# Exploring a minibinder against All4664

The target is the All4664 protein from Cyanophyceae.

Target sequence: MPITHQNLIEMMTYALVLSGNRVITSGATGTNSAAIKGAMRADPNLLTVILPQSLERQPQESRQQLEQVMHLVENPSNDNLSLAEASYLCNKEIVSRCQQLICFAFHDSRTLLQTCGDAEEQRKVVTLFYFD

Starting binder sequence: QASPRLRQELVALARELFEAYFSDPDNLPEGVRLMKRFFKLAFRIMREEAGEGAEEIEKEERIYIAALDRLERRLQ

Modelled complex:
Amino acid sequence: MPITHQNLIEMMTYALVLSGNRVITSGATGTNSAAIKGAMRADPNLLTVILPQSLERQPQESRQQLEQVMHLVENPSNDNLSLAEASYLCNKEIVSRCQQLICFAFHDSRTLLQTCGDAEEQRKVVTLFYFD
Amino acid sequence: QASPRLRQELVALARELFEAYFSDPDNLPEGVRLMKRFFKLAFRIMREEAGEGAEEIEKEERIYIAALDRLERRLQ
Repeated sequence: MPITHQNLIEMMTYALVLSGNRVITSGATGTNSAAIKGAMRADPNLLTVILPQSLERQPQESRQQLEQVMHLVENPSNDNLSLAEASYLCNKEIVSRCQQLICFAFHDSRTLLQTCGDAEEQRKVVTLFYFD
Repeated sequence: QASPRLRQELVALARELFEAYFSDPDNLPEGVRLMKRFFKLAFRIMREEAGEGAEEIEKEERIYIAALDRLERRLQ
């Protein structure tokens, strides 16, 4: 992911948290790492990270960042699932807990587009950014 | 370095944007307008902090604005 995208996500998350919003993201890489960084700079108490599986299933670099998260939710019961299926369930949990969803889609991501559709059916406000 | 004033403006825009997006669908065009202002201010801050490389940041800004234009068309 380009550094410009990371900086934008970090700044947006920082500003949203400073304005009093709670932010929920998954512990995947890229976009989520930037969101975590922005939220941690603003107010760690307003950040929740929901993992698709256990923390132990995460890459070492991600684990180091995730160990600093105050409100970390693991899903070890999903360790027996494929990462794709576990991520789908995790995204559904995130959607159920939020009022707005901001999506950054690279290329043609079927799972992310389905998550956006599910959120719209639940009357959540969805903002989708599509990148080549 | 970007001024603290610009970062305070960014937070104020985030608040206005948040309030617009909690409104019904009739307020989404205002939400998109606010998101454009937010992104433009964020990219300005990035350009000021980057110094060299501002042209690359301007190219990325156009990508985000195009994405917002596509969203705006979907709301019509």

None of these binders has been made or assayed, so every structure and binding effect here is a prediction.

## Y21->T

The starting design is the first reference. Its Y21, in helix 1, rests against target V125. What happens when threonine replaces the ring?

Result: Predicted affinity is about the same, and the reference stays. The variant's placement on the target is uncertain, so its contacts cannot be interpreted.

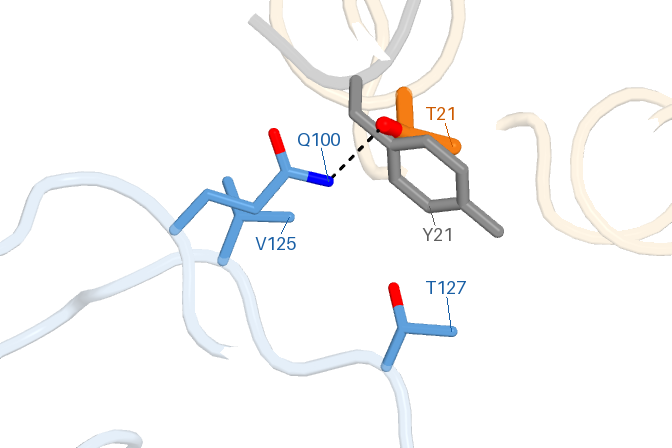
Y21->T near target Q100, V125 and T127, with the old side chain gray, the new one orange and target residues blue. Throughout, dashed lines are the polar contacts of just the one model drawn; the description keeps to bonds found in a majority of the models.

## A14->L

Binder A14, in helix 1, lies against target A15 and L16. How does a larger hydrophobic side chain fare here?

Result: Predicted affinity falls, and the mutation is dropped. No reliable bound structure emerges, but leucine may be too large for the space between the helices.

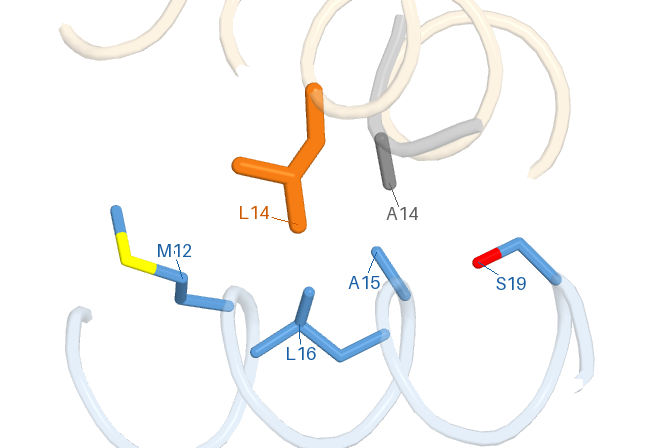
A14->L near target M12, A15, L16 and S19.

## F18->R

In helix 1, binder F18 leans on N21 in a target loop. What does exchanging the ring for a positive side chain do?

Result: Predicted affinity rises sharply, making this the reference. R18 lies along target G20 and N21 and hydrogen-bonds to the G20 backbone. This polar loop probably suits a hydrogen-bond donor better than a phenyl ring.

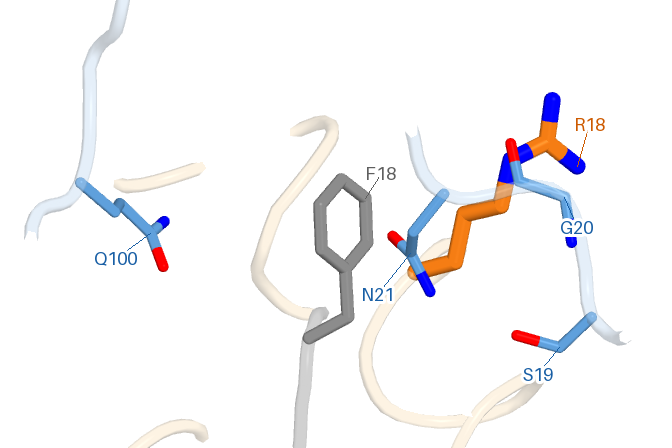
F18->R near target S19, G20, N21 and Q100.

## R7->I

Binder R7, early in helix 1, only grazes target M11. Does a hydrophobic residue change anything?

Result: The prediction is essentially level, so R7 stays. I7 merely brushes target Y14, suggesting that neither side chain contributes much.

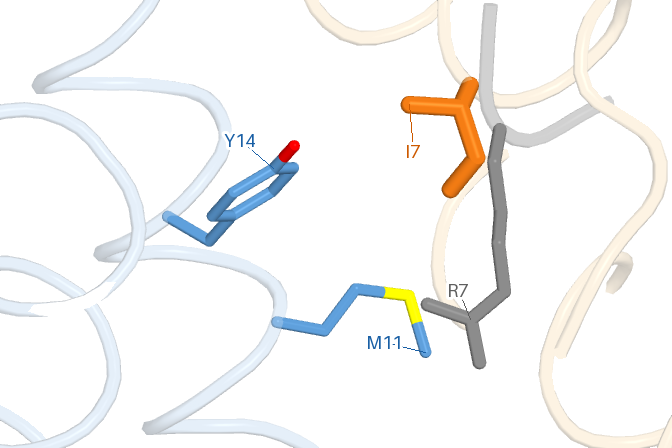
R7->I near target M11 and Y14.

## F38->M

From helix 2, binder F38 presses on target M12, A15 and L16. How does flexible methionine compare?

Result: The variant comes out ahead in the prediction and becomes the reference. M38 keeps target M12 and L16, and binder A42 now reaches M12 too. A slimmer hydrophobic chain may let the helices settle together more closely.

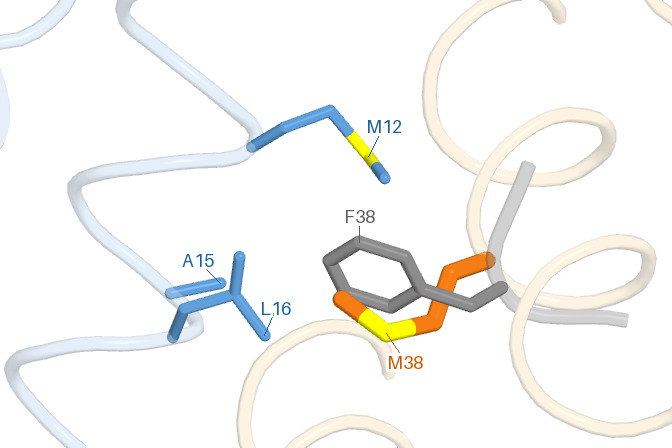
F38->M near target M12, A15 and L16.

## A67->V

Binder A67, in helix 3, touches F129 on a target strand. What comes of adding bulk?

Result: Predicted affinity hardly moves, and A67 is retained. V67 still meets target F129, while binder I63 and L68 lose target F131 and F129 respectively. The extra bulk may simply displace neighboring contacts.

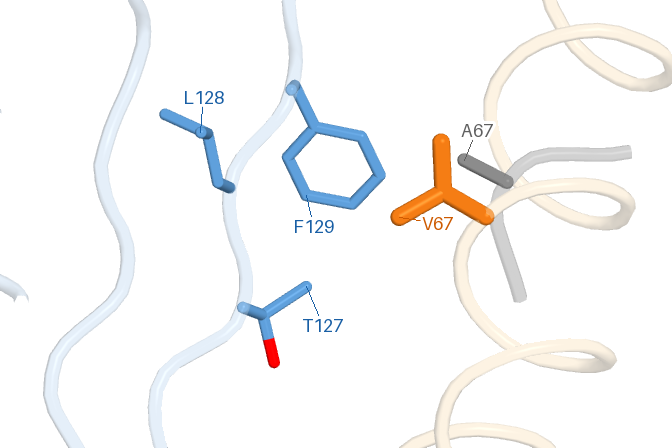
A67->V near target T127, L128 and F129.

## R15->H + E60->Q

Binder R15, in helix 1, skims target S19, and E60, in helix 3, touches target T4. What follows from trading both for largely neutral residues?

Result: The pair ties with the reference in the prediction and is set aside. H15 and Q60 keep the same partners, so neither charge appears essential.

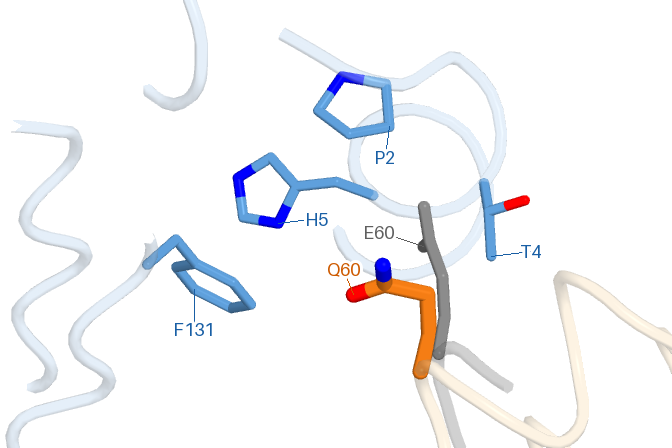
E60->Q near target P2, T4, H5 and F131.

## A14->G + S23->R + L28->K + M35->T

In binder helix 1, A14 meets target A15 and L16, while S23 has no lasting partner. In helix 2, L28 touches target V125, and M35 grazes target M12 and I102. How do these mutations fare together?

Result: Predicted affinity rises, and all four enter the reference. The G14 backbone hydrogen-bonds to target N21, T35 hydrogen-bonds to target Q100, and K28 lies against target R123 and V125. R23 stays unengaged, and binder R18 shifts its bond to the target S19 backbone. A closer approach and new polar contacts may explain the gain, but no single mutation can be credited.

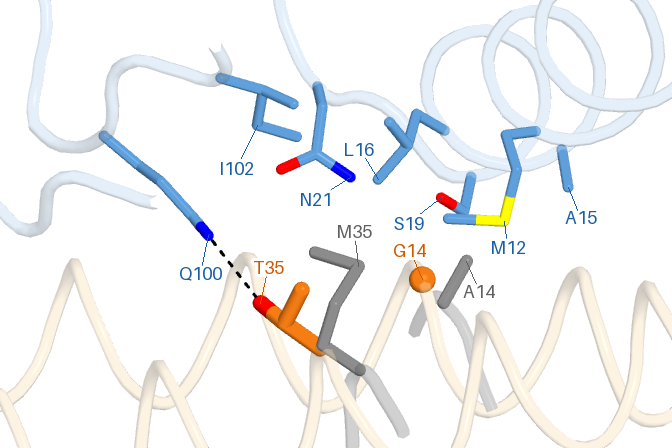
A14->G and M35->T near target A15, L16, N21 and Q100.

## R7->E + L10->W

In helix 1, binder R7 brushes target M11, and L10 sits against target M11 and A15. What do a reversed charge and a large ring bring?

Result: The variant lands far behind in the prediction and is discarded. E7 hydrogen-bonds to target Y14 and W10 adds target M12, but binder V11 loses target A15, and binder R15 loses its backbone bond to target S19. Tryptophan may wedge the helices apart, though E7 could share the blame.

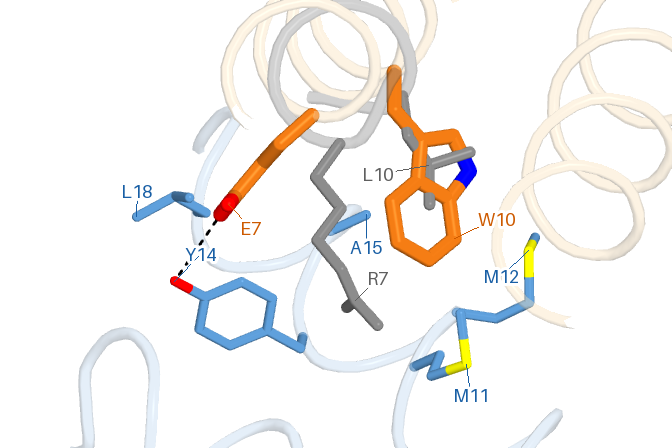
L10->W and R7->E near target M11, M12, Y14 and A15.

## L10->F + T35->N

Binder L10 contacts target M11 and A15, and binder T35 hydrogen-bonds to target Q100. How does the design take phenylalanine and asparagine?

Result: Predicted affinity drops steeply, so neither is kept. N35 preserves the bond, and F10 adds target M12. Binder R18 moves its bond from target S19 back to G20, and binder Y21 loses target V125. Crowding at position 10 is again plausible, but is not isolated.

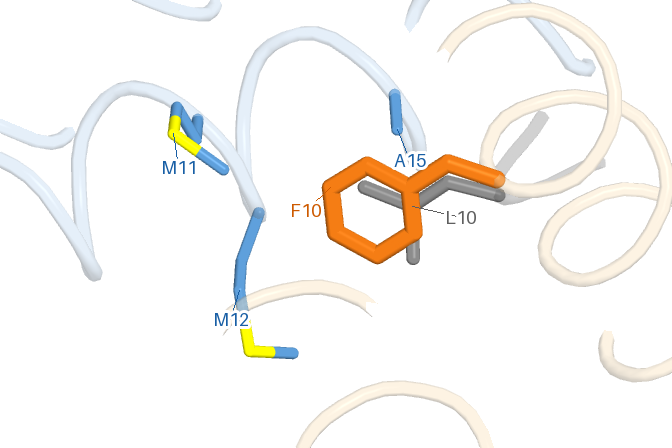
L10->F near target M11, M12 and A15.

## Q8->R

Binder Q8, in helix 1, has no regular contact with the target. Does a longer, positive side chain matter?

Result: No real change is predicted, and Q8 remains. Arginine finds no partner either, consistent with a position outside the interface.

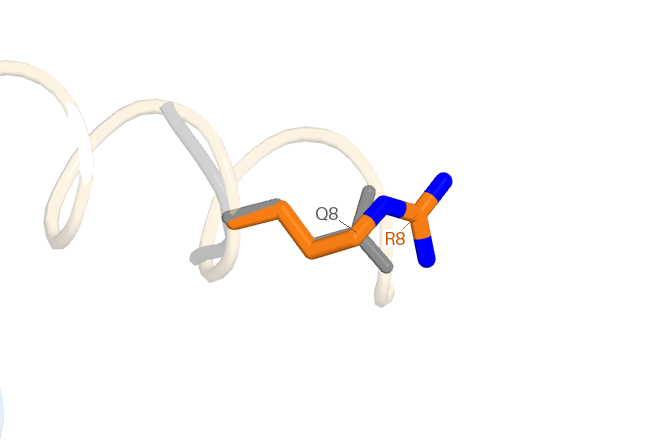
Q8->R, with no target residue close enough to show.

## L41->V

Binder L41, in helix 2, makes no persistent target contact. What does shortening it do?

Result: Predicted affinity holds steady, and the reference is unchanged. V41 also stays clear of the target, which likely explains the tie.

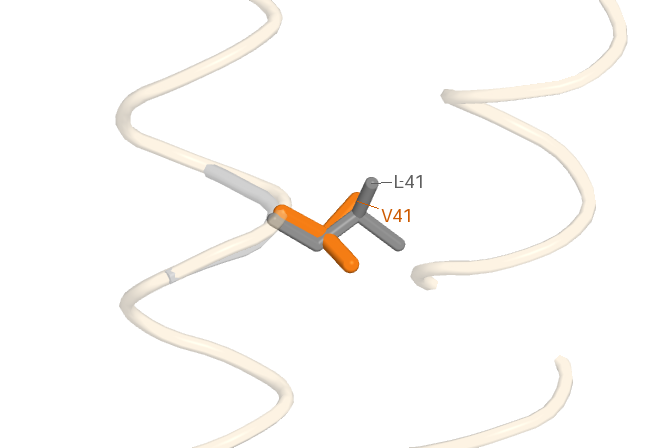
L41->V, with no target residue in range.

## Y21->F + M38->H

Binder Y21 touches target Q99, Q100 and V125 and hydrogen-bonds to Q100. Binder M38 rests on target M12 and L16. What if the first loses its hydroxyl and the second becomes histidine?

Result: This pair comes out behind in the prediction and is dropped. Both residues keep their neighbors, but F21 cannot form the hydrogen bond, and H38 puts a polar ring against hydrophobic side chains. Either could account for the loss.

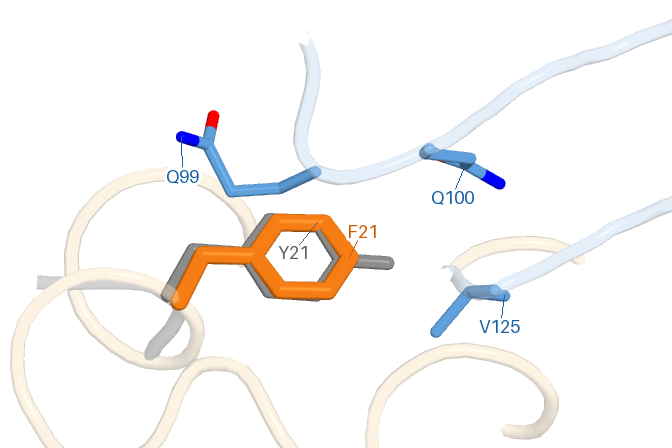
Y21->F near target Q99, Q100 and V125.

## M38->N

Binder M38 covers target M12 and L16. How does a short amide perform in its place?

Result: Predicted affinity falls a long way, and M38 stays. N38 makes only glancing contact with those residues. It is probably too short and too polar for this hydrophobic patch.

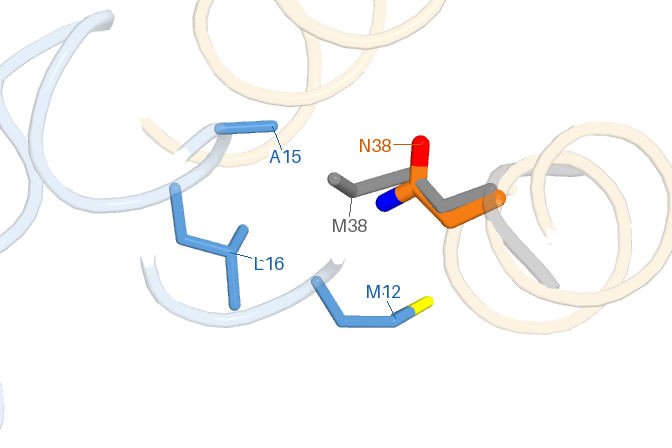
M38->N near target M12, A15 and L16.

## Y64->F

In helix 3, binder Y64 hydrogen-bonds to target H5 and nestles among target L8, F104, F129 and F131. What is the effect of removing its hydroxyl?

Result: The two designs are about even in the prediction, so Y64 is kept. F64 gives up the bond and the F129 contact but touches target H5, L8, F104 and F131. The ring seems to matter more than the hydroxyl.

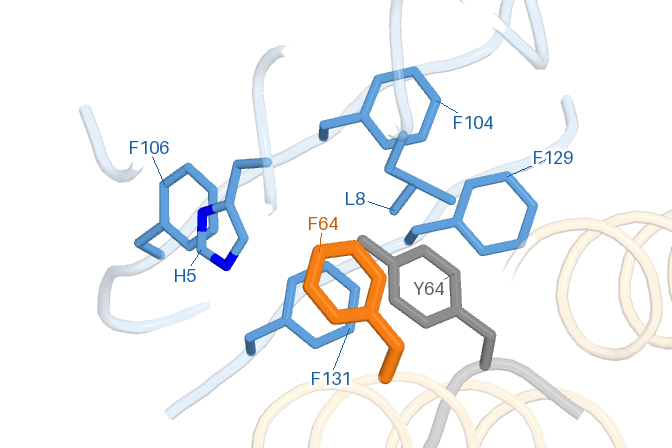
Y64->F near target H5, L8, F104, F129 and F131.

## L10->V + Y21->R

Binder L10 meets target M11 and A15, while binder Y21 spans target Q99, Q100 and V125, bonding to Q100. Where do valine and arginine leave the design?

Result: Predicted affinity declines, and both are left behind. V10 retains only target A15. R21 still bonds to target Q100 but loses Q99 and V125. Thinner packing at either position could be responsible.

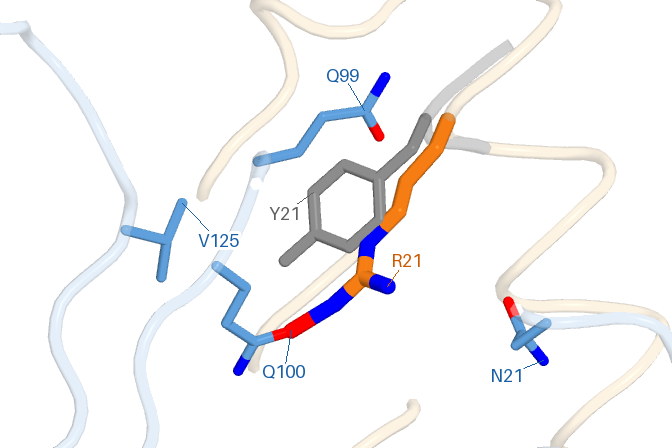
Y21->R near target N21, Q99, Q100 and V125.

## R74->M

Near the end of helix 3, binder R74 forms a salt bridge with target E120. What happens with an uncharged replacement?

Result: Predicted affinity is little changed, and R74 stays. M74 has no lasting partner, so the bridge apparently adds little, perhaps because water competes for both charges.

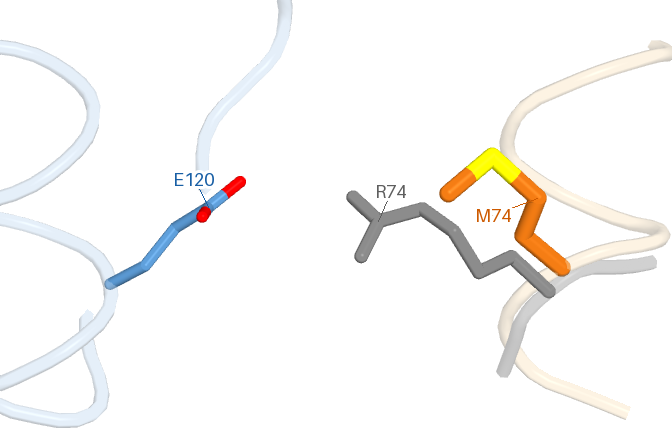
R74->M near target E120.

## G14->V

The backbone of binder G14 hydrogen-bonds to target N21. How does a branched side chain do here?

Result: The variant finishes far behind in the prediction, and G14 is retained. Its bound arrangement is too uncertain to read. Together with the leucine variant, this suggests there is little room at position 14.

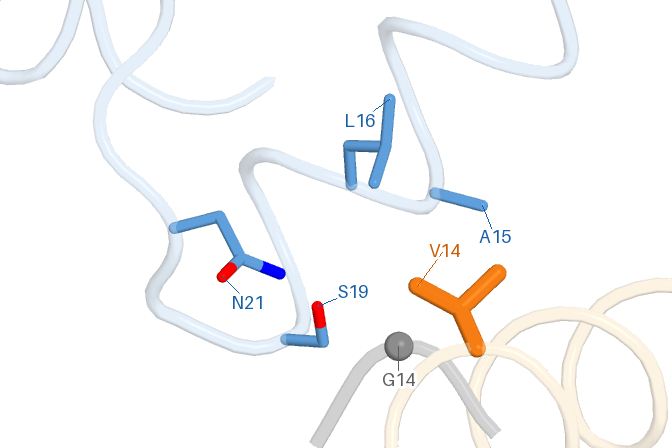
G14->V near target A15, L16, S19 and N21.

## G31->A + F43->L

In helix 2, binder G31 has no consistent partner, and F43 touches target L8. What does enlarging one and trimming the other do?

Result: Predicted affinity rises, and the pair joins the reference. A31 brushes target V125 and L43 keeps target L8, while binder M46 gains target N7 and binder I63 regains target F131. Alanine may steady the helix, or leucine may fit more snugly; their effects are not separated.

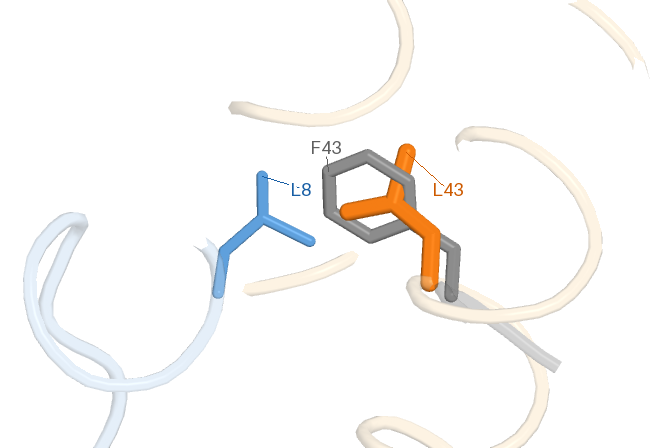
F43->L near target L8.

## The final design

The best design overall carries A14->G + F18->R + S23->R + L28->K + G31->A + M35->T + F38->M + F43->L. It is far ahead of the start in predicted affinity, and its interface is modelled with confidence.

Final binder sequence: QASPRLRQELVALGRELREAYFRDPDNKPEAVRLTKRMFKLALRIMREEAGEGAEEIEKEERIYIAALDRLERRLQ

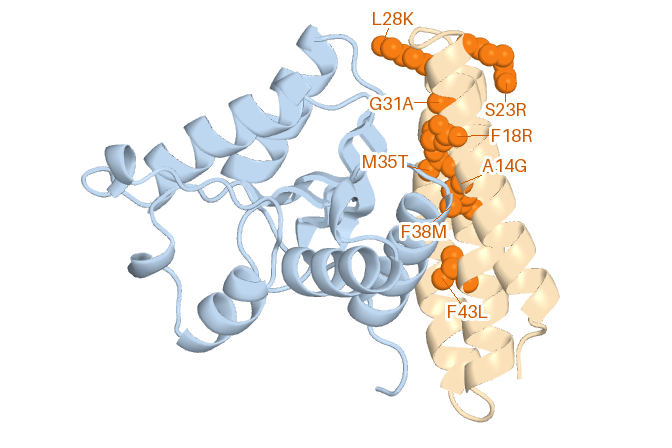
The final complex, with the target pale blue, the binder pale orange and side chains that differ from the start as orange spheres.

## What this target wants from a binder

The predictions favor hydrophobic coverage of the target helix bearing L8, M11, M12, A15 and L16. Binder L10, V11, M38, F39, A42, L43, I45 and M46 supply it, although several were never varied. At position 38, methionine is preferred to phenylalanine and strongly preferred to asparagine.

Against the target's strands, binder F39 and Y64 meet F104 and F129, with I63, A67, L68 and L71 extending the patch toward target F131 and T127. Either tyrosine or phenylalanine serves at position 64.

Along the polar edge, the predictions favor hydrogen-bond donors. The clearest case is binder R18 reaching the backbone around target S19 and G20. Binder Y21 and T35 bond to target Q100, and binder K28 to the target R123 backbone, though their individual value is less certain.

Position 14 does best in the predictions when tiny, with glycine or alanine. Avoid bulk there and short polar residues at 38. Leucine is the safest choice at 10, where aromatic rings accompany large predicted losses, albeit always alongside another mutation. The substitutions tried alone at binder positions 7, 8, 41, 67 and 74 make little predicted difference.